# Side-chain replacements in a minibinder against a gene transfer agent family protein

## The target surface

The binder covered a largely helical surface on a gene transfer agent family protein from Alphaproteobacteria. There, the target's N-terminal segment and a later helix formed a hydrophobic patch of leucine, isoleucine, methionine and tryptophan, bordered by several acidic side chains. All structures and changes in binding described here were computed, and none was checked by experiment.

Target sequence: MLLGDIIAHLDDEAVAAEALVQLDDLVLLGRVRDASSQAGVAPGAFAARAVRLFSDGAADEDWITMLGIMGQSAEPGLACLRRMVEFALRPPERSQTCEHGH

Starting binder, 89 residues: SAEEAEIERLRKVAQRNKVFQSGDPAARQREALALIKFLGDSDGFPPDRAARFARKFTRLSEIFARIAGIPLDHPEVREALDALERAIN

Computed backbone of the complex, before any changes:
């Protein structure tokens, strides 16, 4: 199994769309459909963007988390896609240090 | 050093996310080497970003080696890093 090959294949919108269906995760797919509709793109385009967003912007800890999940999965490519899509669906990060900032 | 503190932080992230499932040092090294080999199998990089991915995977491999206490001159680590260097060039 080659991680680079998985990423290269998922960068294709048609491949990403098929992989979304193969995840067999109706809750996640619903979230993707909602987000892609709001962004004005097809779900496969959203997923391919999520792969690129993760690949270009994820921190070391996000990569480490994904690699741990993939290492425990019977279908590492689908696990990779799921994590990358979940990364894209995260709300913007907020600081926890300003709770009582006087 | 700042790098040592970052490695310790990432070690905790790896433990929390069950990247390394064993507490036994020898088993943890085997798990890290398996991940490093997986990253070193790099033939499928997207062509337009191959060097960027190879550099990221090199960094992750070095992080895993340091977390597990594996010297970077370990033969299996060098094998993976050499493979990633070929993907960059």
């Amino acid at each position: 199994m080659l991680l680079g090959d998985i990423i290269a294949h998922l960068d294709d919108e048609a491949v990403a769309a098929e992989a979304l269906v193969q995840l067999d995760d109706l809750v996640l797919l619903g979230r993707v459909r909602d987000a892609s509709s709001q962004a004005g793109v097809a779900p496969g385009a959203f997923a391919a963007r999520a792969v690129r967003l993760f690949s270009d912007g994820a921190a070391d800890e996000d990569w480490i988390t994904m690699l741990g999940i993939m290492g425990q999965s019977a279908e590492p490519g689908l696990a990779c896609l799921r994590r990358m899509v979940e990364f894209a669906l995260r709300p913007p990060e907020r600081s926890q240090t300003c709770e009582h900032g006087h | 050093s700042a790098e040592e503190a970052e490695i310790e932080r990432l070690r905790k992230v790896a433990q929390r996310n069950k990247v390394f499932q064993s507490g036994d040092p020898a088993a943890r090294q085997r798990e890290a080497l398996a991940l490093i080999k997986f990253l070193g199998d790099s033939d499928g990089f997207p062509p337009d970003r191959a060097a960027r991915f190879a550099r990221k995977f090199t960094r992750l491999s070095e992080i895993f080696a340091r977390i597990a206490g594996i010297p970077l001159d370990h033969p299996e680590v060098r094998e993976a890093l050499d493979a990633l260097e070929r993907a960059i060039n």

In the starting model, binder helix 1 lay against target Asp60, Glu61, Ile64 and Thr65. Phe38, on binder helix 2, touched target Leu3, Leu67 and Met70, and the following loop passed target Gly4 and Ala8. Binder helix 3 covered target Trp63 and formed salt bridges nearby. Each step was made on the best design so far and compared with it.

## Helix 1, the adjoining loop and the hydrophobic patch

Step 1 introduced V19R in the loop after binder helix 1, where valine had rested on target Gly68. The replacement was predicted to be harmless but no help, and it was not kept. Arginine reached target Gly71 instead, while binder Asn17 traded its hydrogen bond to target Thr65 for one to Gln72, so gains and losses may have cancelled.

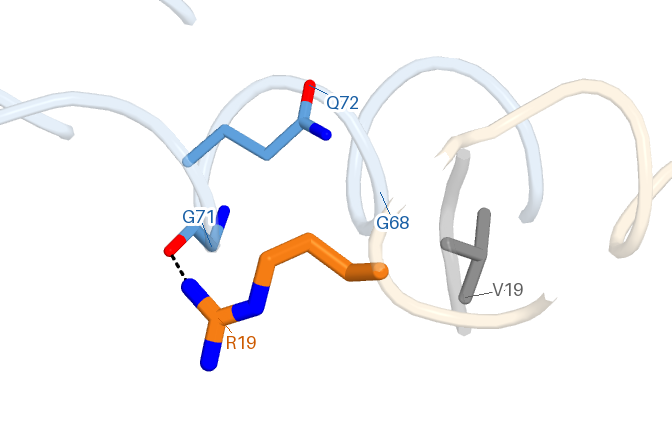
V19R near target Gly68, Gly71 and Gln72, with the old binder laid onto the new pose (old side chain gray, new side chain orange, target residues blue). In every panel, a dashed line is a polar contact in that particular model; the discussion ignores those that don't recur across predictions.

In step 2, K18F replaced a lysine in the same loop that only grazed target Gln72. Expected affinity was about unchanged, and lysine stayed. The ring did lie against Gln72, but a polar glutamine probably offered it little hydrophobic surface.

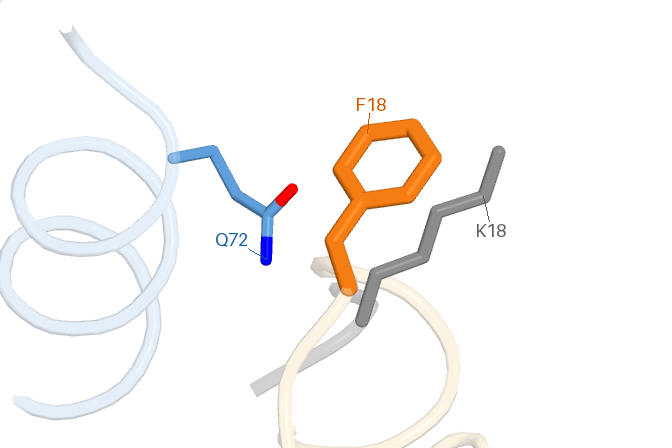
K18F beside target Gln72.

Step 3, E6K, reversed a charge on binder helix 1 that sat close to the likewise negative target Asp60. The variant performed about equally in silico and was set aside. Lysine formed a salt bridge with Asp60, although binder Leu39 lost contact with target Leu67. Ion pairs open to water often contribute little, which may have applied here.

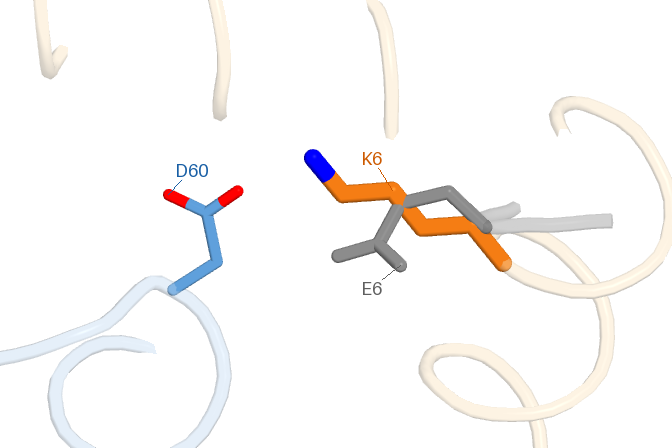
E6K beside target Asp60.

Step 4 combined N17I+F38W+K56I across the first three binder helices. Asn17 had hydrogen-bonded to target Thr65, Phe38 had nestled among target Leu3, Leu67 and Met70, and Lys56 had leaned on target Trp63. The combination was expected to reduce affinity greatly and was dropped. The variant could not be placed reliably on the target, so its contacts were unknown. A lost hydrogen bond, an oversized ring or a shortened, uncharged side chain could each have contributed, but none was tested alone.

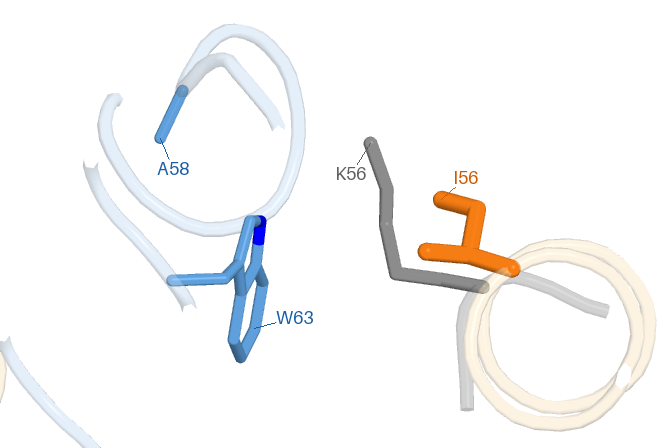
K56I near target Ala58 and Trp63, with the variant laid onto the earlier design's pose.

## The middle of helix 3 and the loop after helix 1

Step 5 made F53L on binder helix 3, where phenylalanine had contacted target Ile7, Ser55 and Trp63. This variant outperformed the starting design in silico and became the best design so far. Leucine touched the same three residues, so the contacts did not explain the gain. A smaller, more flexible hydrophobic side chain may simply have fitted with less strain.

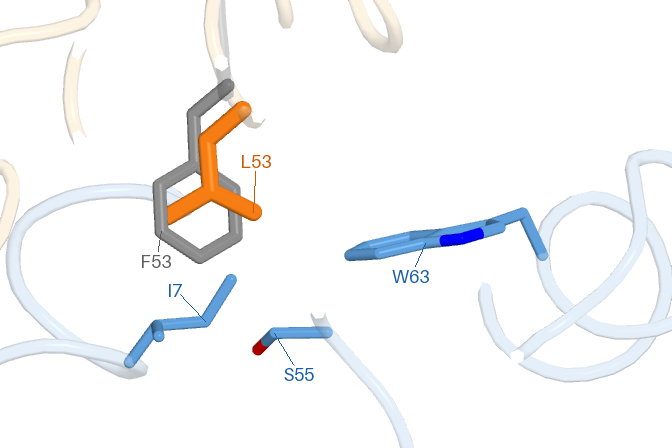
F53L among target Ile7, Ser55 and Trp63.

Step 6 applied V19R to the design carrying Leu53, in which binder Val19 lay against target Ile64. Here the replacement was predicted to be very harmful, and valine was retained. Arginine only brushed target Gly71 and Gln72, and binder Asn17 lost its packing on target Thr65 and its backbone hydrogen bond to Gln72, while gaining contact with Gly68. Unlike in step 1, a hydrophobic contact seemed to have been given up for almost nothing.

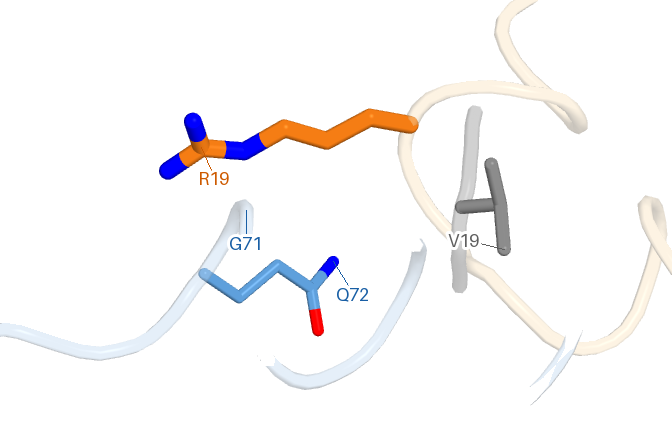
V19R near target Gly71 and Gln72, with the old binder laid onto the new pose.

In step 7, K56R lengthened a helix 3 side chain that paired with target Asp60 and rested on Trp63. It was expected neither to help nor to hurt and was not adopted. Arginine preserved both contacts and added a hydrogen bond to the backbone of target Ala58, suggesting that either long, positive residue could do the main work.

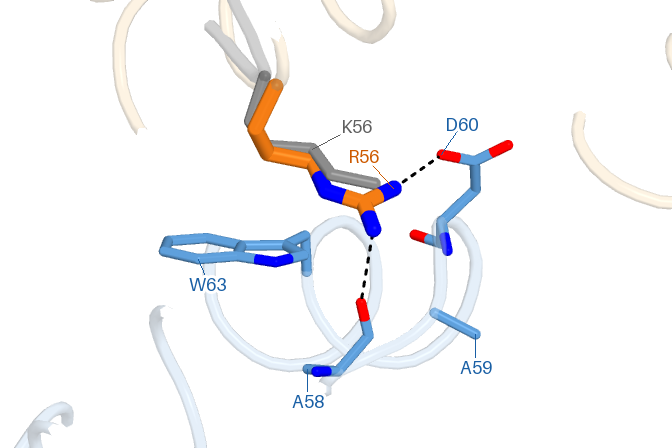
K56R with target Ala58, Ala59, Asp60 and Trp63.

Step 8, V19I, added one carbon to the binder loop valine that touched target Ile64. The replacement was expected to enhance affinity and was carried forward with F53L. Isoleucine settled on target Gly68, while binder Asp41 lost contact with target Leu2. Glycine leaves a shallow hollow on a helix, which the slightly longer side chain may have filled more completely.

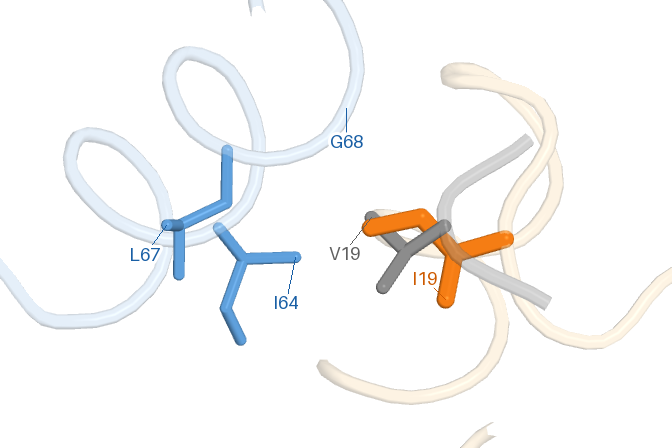
V19I with target Ile64, Leu67 and Gly68.

## The two interface loops

Step 9 placed S42P in the loop after binder helix 2, where serine had made only glancing contact with target Leu3 and Gly4. The variant was superior by the score, and proline was kept. Proline itself had no consistent partner in this model. However, binder Phe38 gained contact with target Leu2 and a backbone-to-backbone hydrogen bond with Leu3, which binder Leu39 now also touched. Binder Arg49 and Leu53 lost their contacts with target Ser55. Because proline restricts the backbone, it may have held the loop in a shape that suited the target's N-terminus.

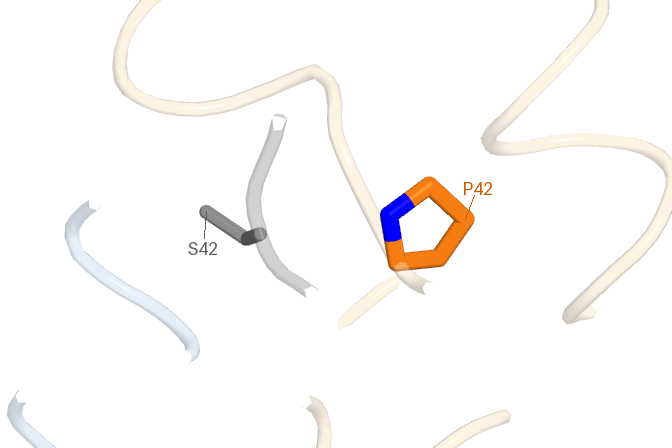
S42P, with the old binder laid onto the new pose and no target residue near enough to draw.

In step 10, F45M removed a ring in the same loop that had lain on target Gly4. Predicted affinity hardly moved, so phenylalanine remained. Methionine only skimmed target Gly4 and Ala8, a loss perhaps offset by new contacts of binder Phe38 with target Ile6 and binder Leu53 with target Ser55.

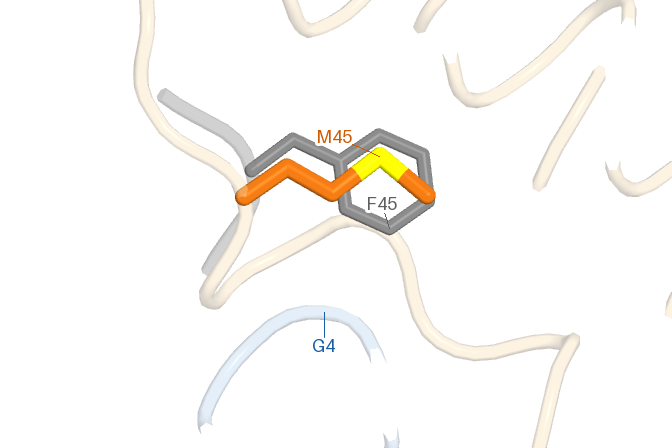
F45M beside target Gly4.

Step 11, I19R, replaced the binder isoleucine resting on target Gly68. The two designs were comparable in silico, and isoleucine stayed. Arginine stretched over target Gly68 and Gly71 and hydrogen-bonded to the backbone of Leu67. Binder Phe20 and Leu35 gained contacts on that helix, while binder Asn17 released target Thr65. Taken with steps 1 and 6, this suggested that arginine was tolerated only when the surrounding pose let it lie along the target.

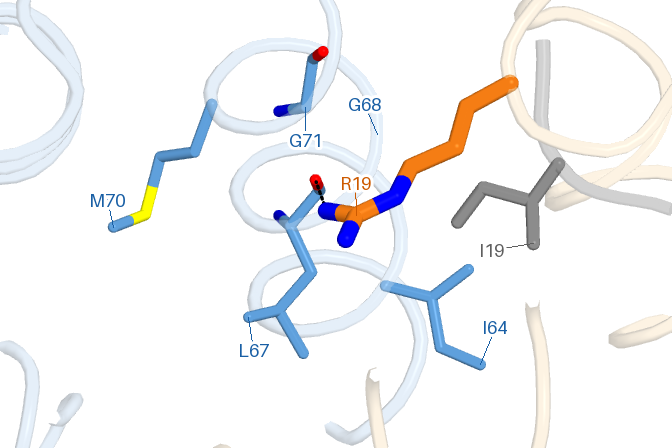
I19R with target Ile64, Leu67, Gly68, Met70 and Gly71.

Step 12 altered both binder loops with K18G+D41L+F45M. In the best design so far, Lys18 touched target Gln72, Asp41 touched target Leu2, and Phe45 touched target Gly4. The set was predicted to be helpful, and all three replacements were carried forward. Gly18 and Leu41 made only marginal contact, while Met45 rested on target Ala8. Binder Phe38 extended to target Met1 and Ile6, and binder Gly40 formed a backbone-to-backbone hydrogen bond with target Gly4, although binder Leu39 and Pro46 lost contacts nearby. A closer backbone fit to the target's N-terminus was a plausible cause. No single replacement could be credited, and F45M alone had made little difference.

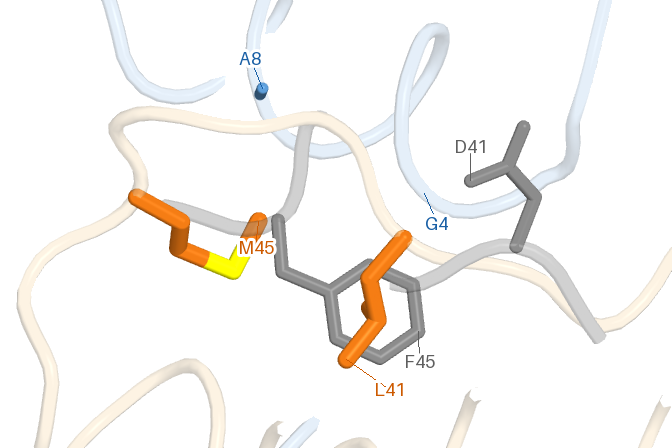
F45M and D41L near target Gly4 and Ala8, with the old binder laid onto the new pose.

## Helix 4 and the part of helix 3 facing target Asp60

Step 13 made E79A on binder helix 4, at a glutamate with no persistent target contact. The variant was about level by the score and was not taken up. Alanine was equally detached, which probably accounted for the result, although binder Lys56 lost a hydrogen bond to the backbone of target Ala58.

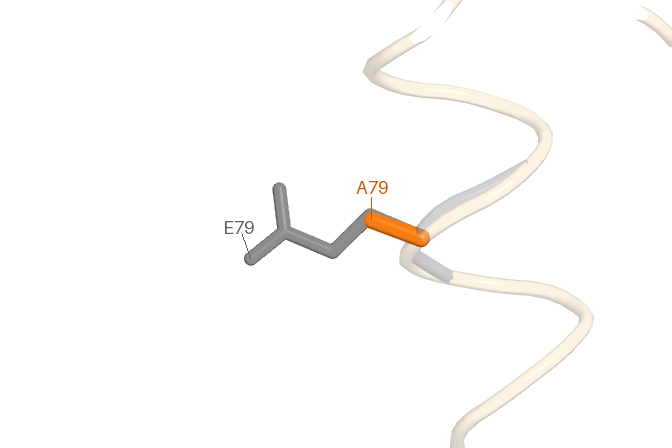
E79A, with no target residue near enough to draw.

In step 14, R59G removed a helix 3 side chain that lay against target Asp60 and formed a salt bridge with it. The loss was predicted to be harmless, but brought no gain and was not kept. Glycine made no lasting contact, binder Leu60 reached target Ile64, and binder Glu6 no longer sat near Asp60. These shifts may have compensated, or the bridge may have been redundant with that of binder Lys56.

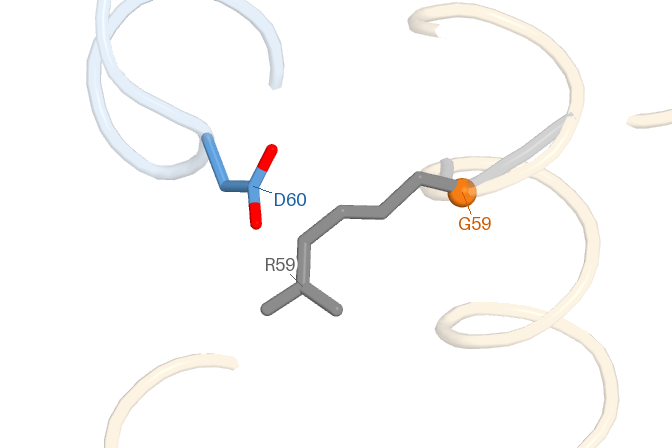
R59G beside target Asp60.

Step 15, I63V, shortened another helix 3 residue in contact with target Asp60. No clear change in affinity was expected, and isoleucine was retained. Valine scarcely reached target Ile64, but binder Leu60 gained contact with that residue. Hydrophobic packing against a charged aspartate had probably been worth little.

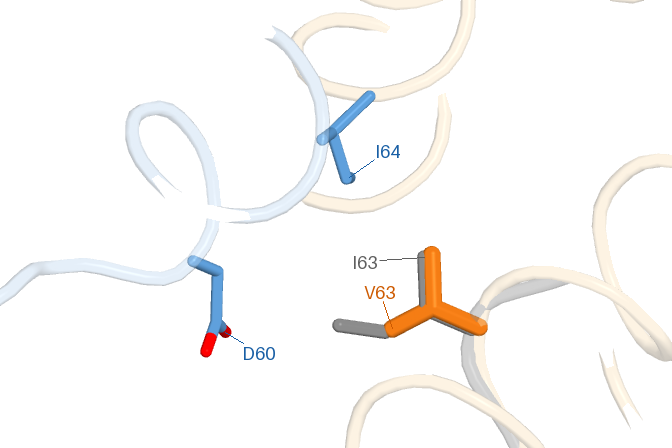
I63V with target Asp60 and Ile64.

Step 16 tested R59K at the binder arginine paired with target Asp60. The variant roughly matched the best design so far in silico and did not displace it. Lysine kept both the packing and the salt bridge. Since glycine had fared similarly, this position appeared to make few demands.

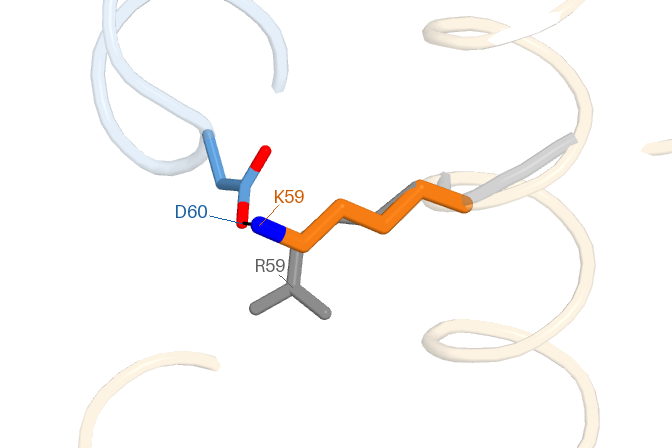
R59K beside target Asp60.

In step 17, L60H put a polar ring in place of a helix 3 leucine that touched target Asp60 and Trp63. The predicted effect was neutral, and leucine stayed. Histidine held both contacts and hydrogen-bonded to Asp60, but binder Lys56 lost its bonds to target Asp60 and Ala58, and binder Leu53 parted from Trp63. The new bond seemed to substitute for existing interactions rather than add to them.

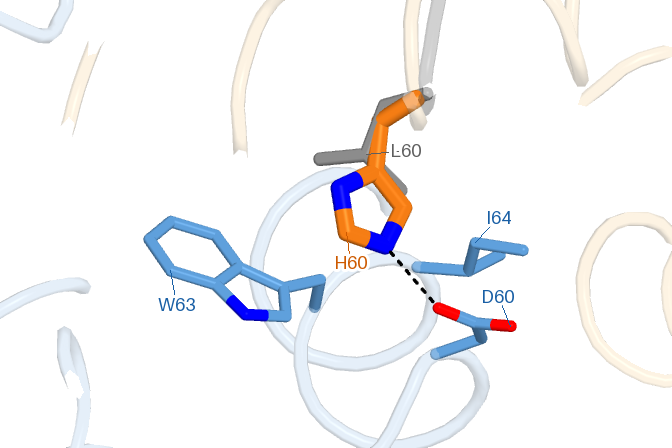
L60H with target Asp60, Trp63 and Ile64.

## The whole interface

The best design overall came from step 12 and carried K18G+V19I+D41L+S42P+F45M+F53L. It outperformed the starting design in silico by a wide margin, and its interface was modelled with confidence.

Final binder: SAEEAEIERLRKVAQRNGIFQSGDPAARQREALALIKFLGLPDGMPPDRAARLARKFTRLSEIFARIAGIPLDHPEVREALDALERAIN

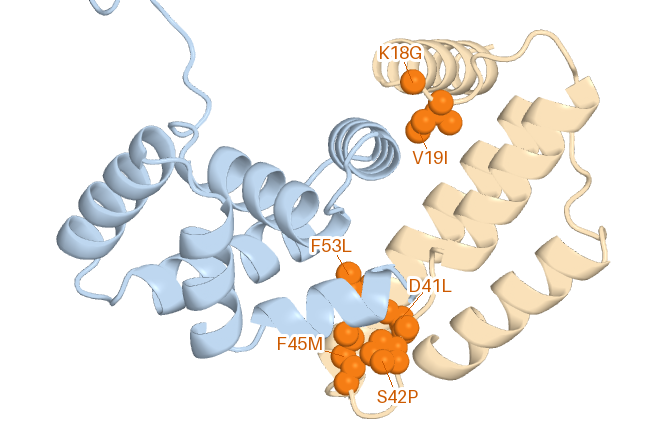
The final complex, with the target pale blue, the binder pale orange and the side chains that differ from the start shown as orange spheres.

The predictions favored a binder that covered the target's hydrophobic patch with closely fitting nonpolar side chains. Binder Leu53, Phe57 and Leu60 surrounded target Trp63, with leucine preferred to phenylalanine at position 53. Binder Leu10, Val13 and Phe64 covered target Ile64, though they were never varied. At binder position 19, isoleucine was preferred to valine and lay over target Leu67 and Gly68.

At the target's N-terminus, the predictions appeared to favor loop shape as well as side-chain contact. Binder Phe38 bridged that segment and target Leu67 and Met70, while the backbones of Phe38 and Gly40 hydrogen-bonded to target Leu3 and Gly4. In the final model, binder Pro42 rested on target Gly4 and Asp5, and Met45 on target Ala8.

Along the acidic border, binder Arg9, Arg49, Arg52 and Lys56 paired with target Glu61, Asp11, Asp56 and Asp60, respectively. Long, positive side chains suited this rim, but further polar contacts to Asp60 brought no predicted benefit, and binder Arg59 was dispensable. The predictions argued against making N17I+F38W+K56I together, and against arginine at binder position 19, which was neutral at best and very harmful in one background.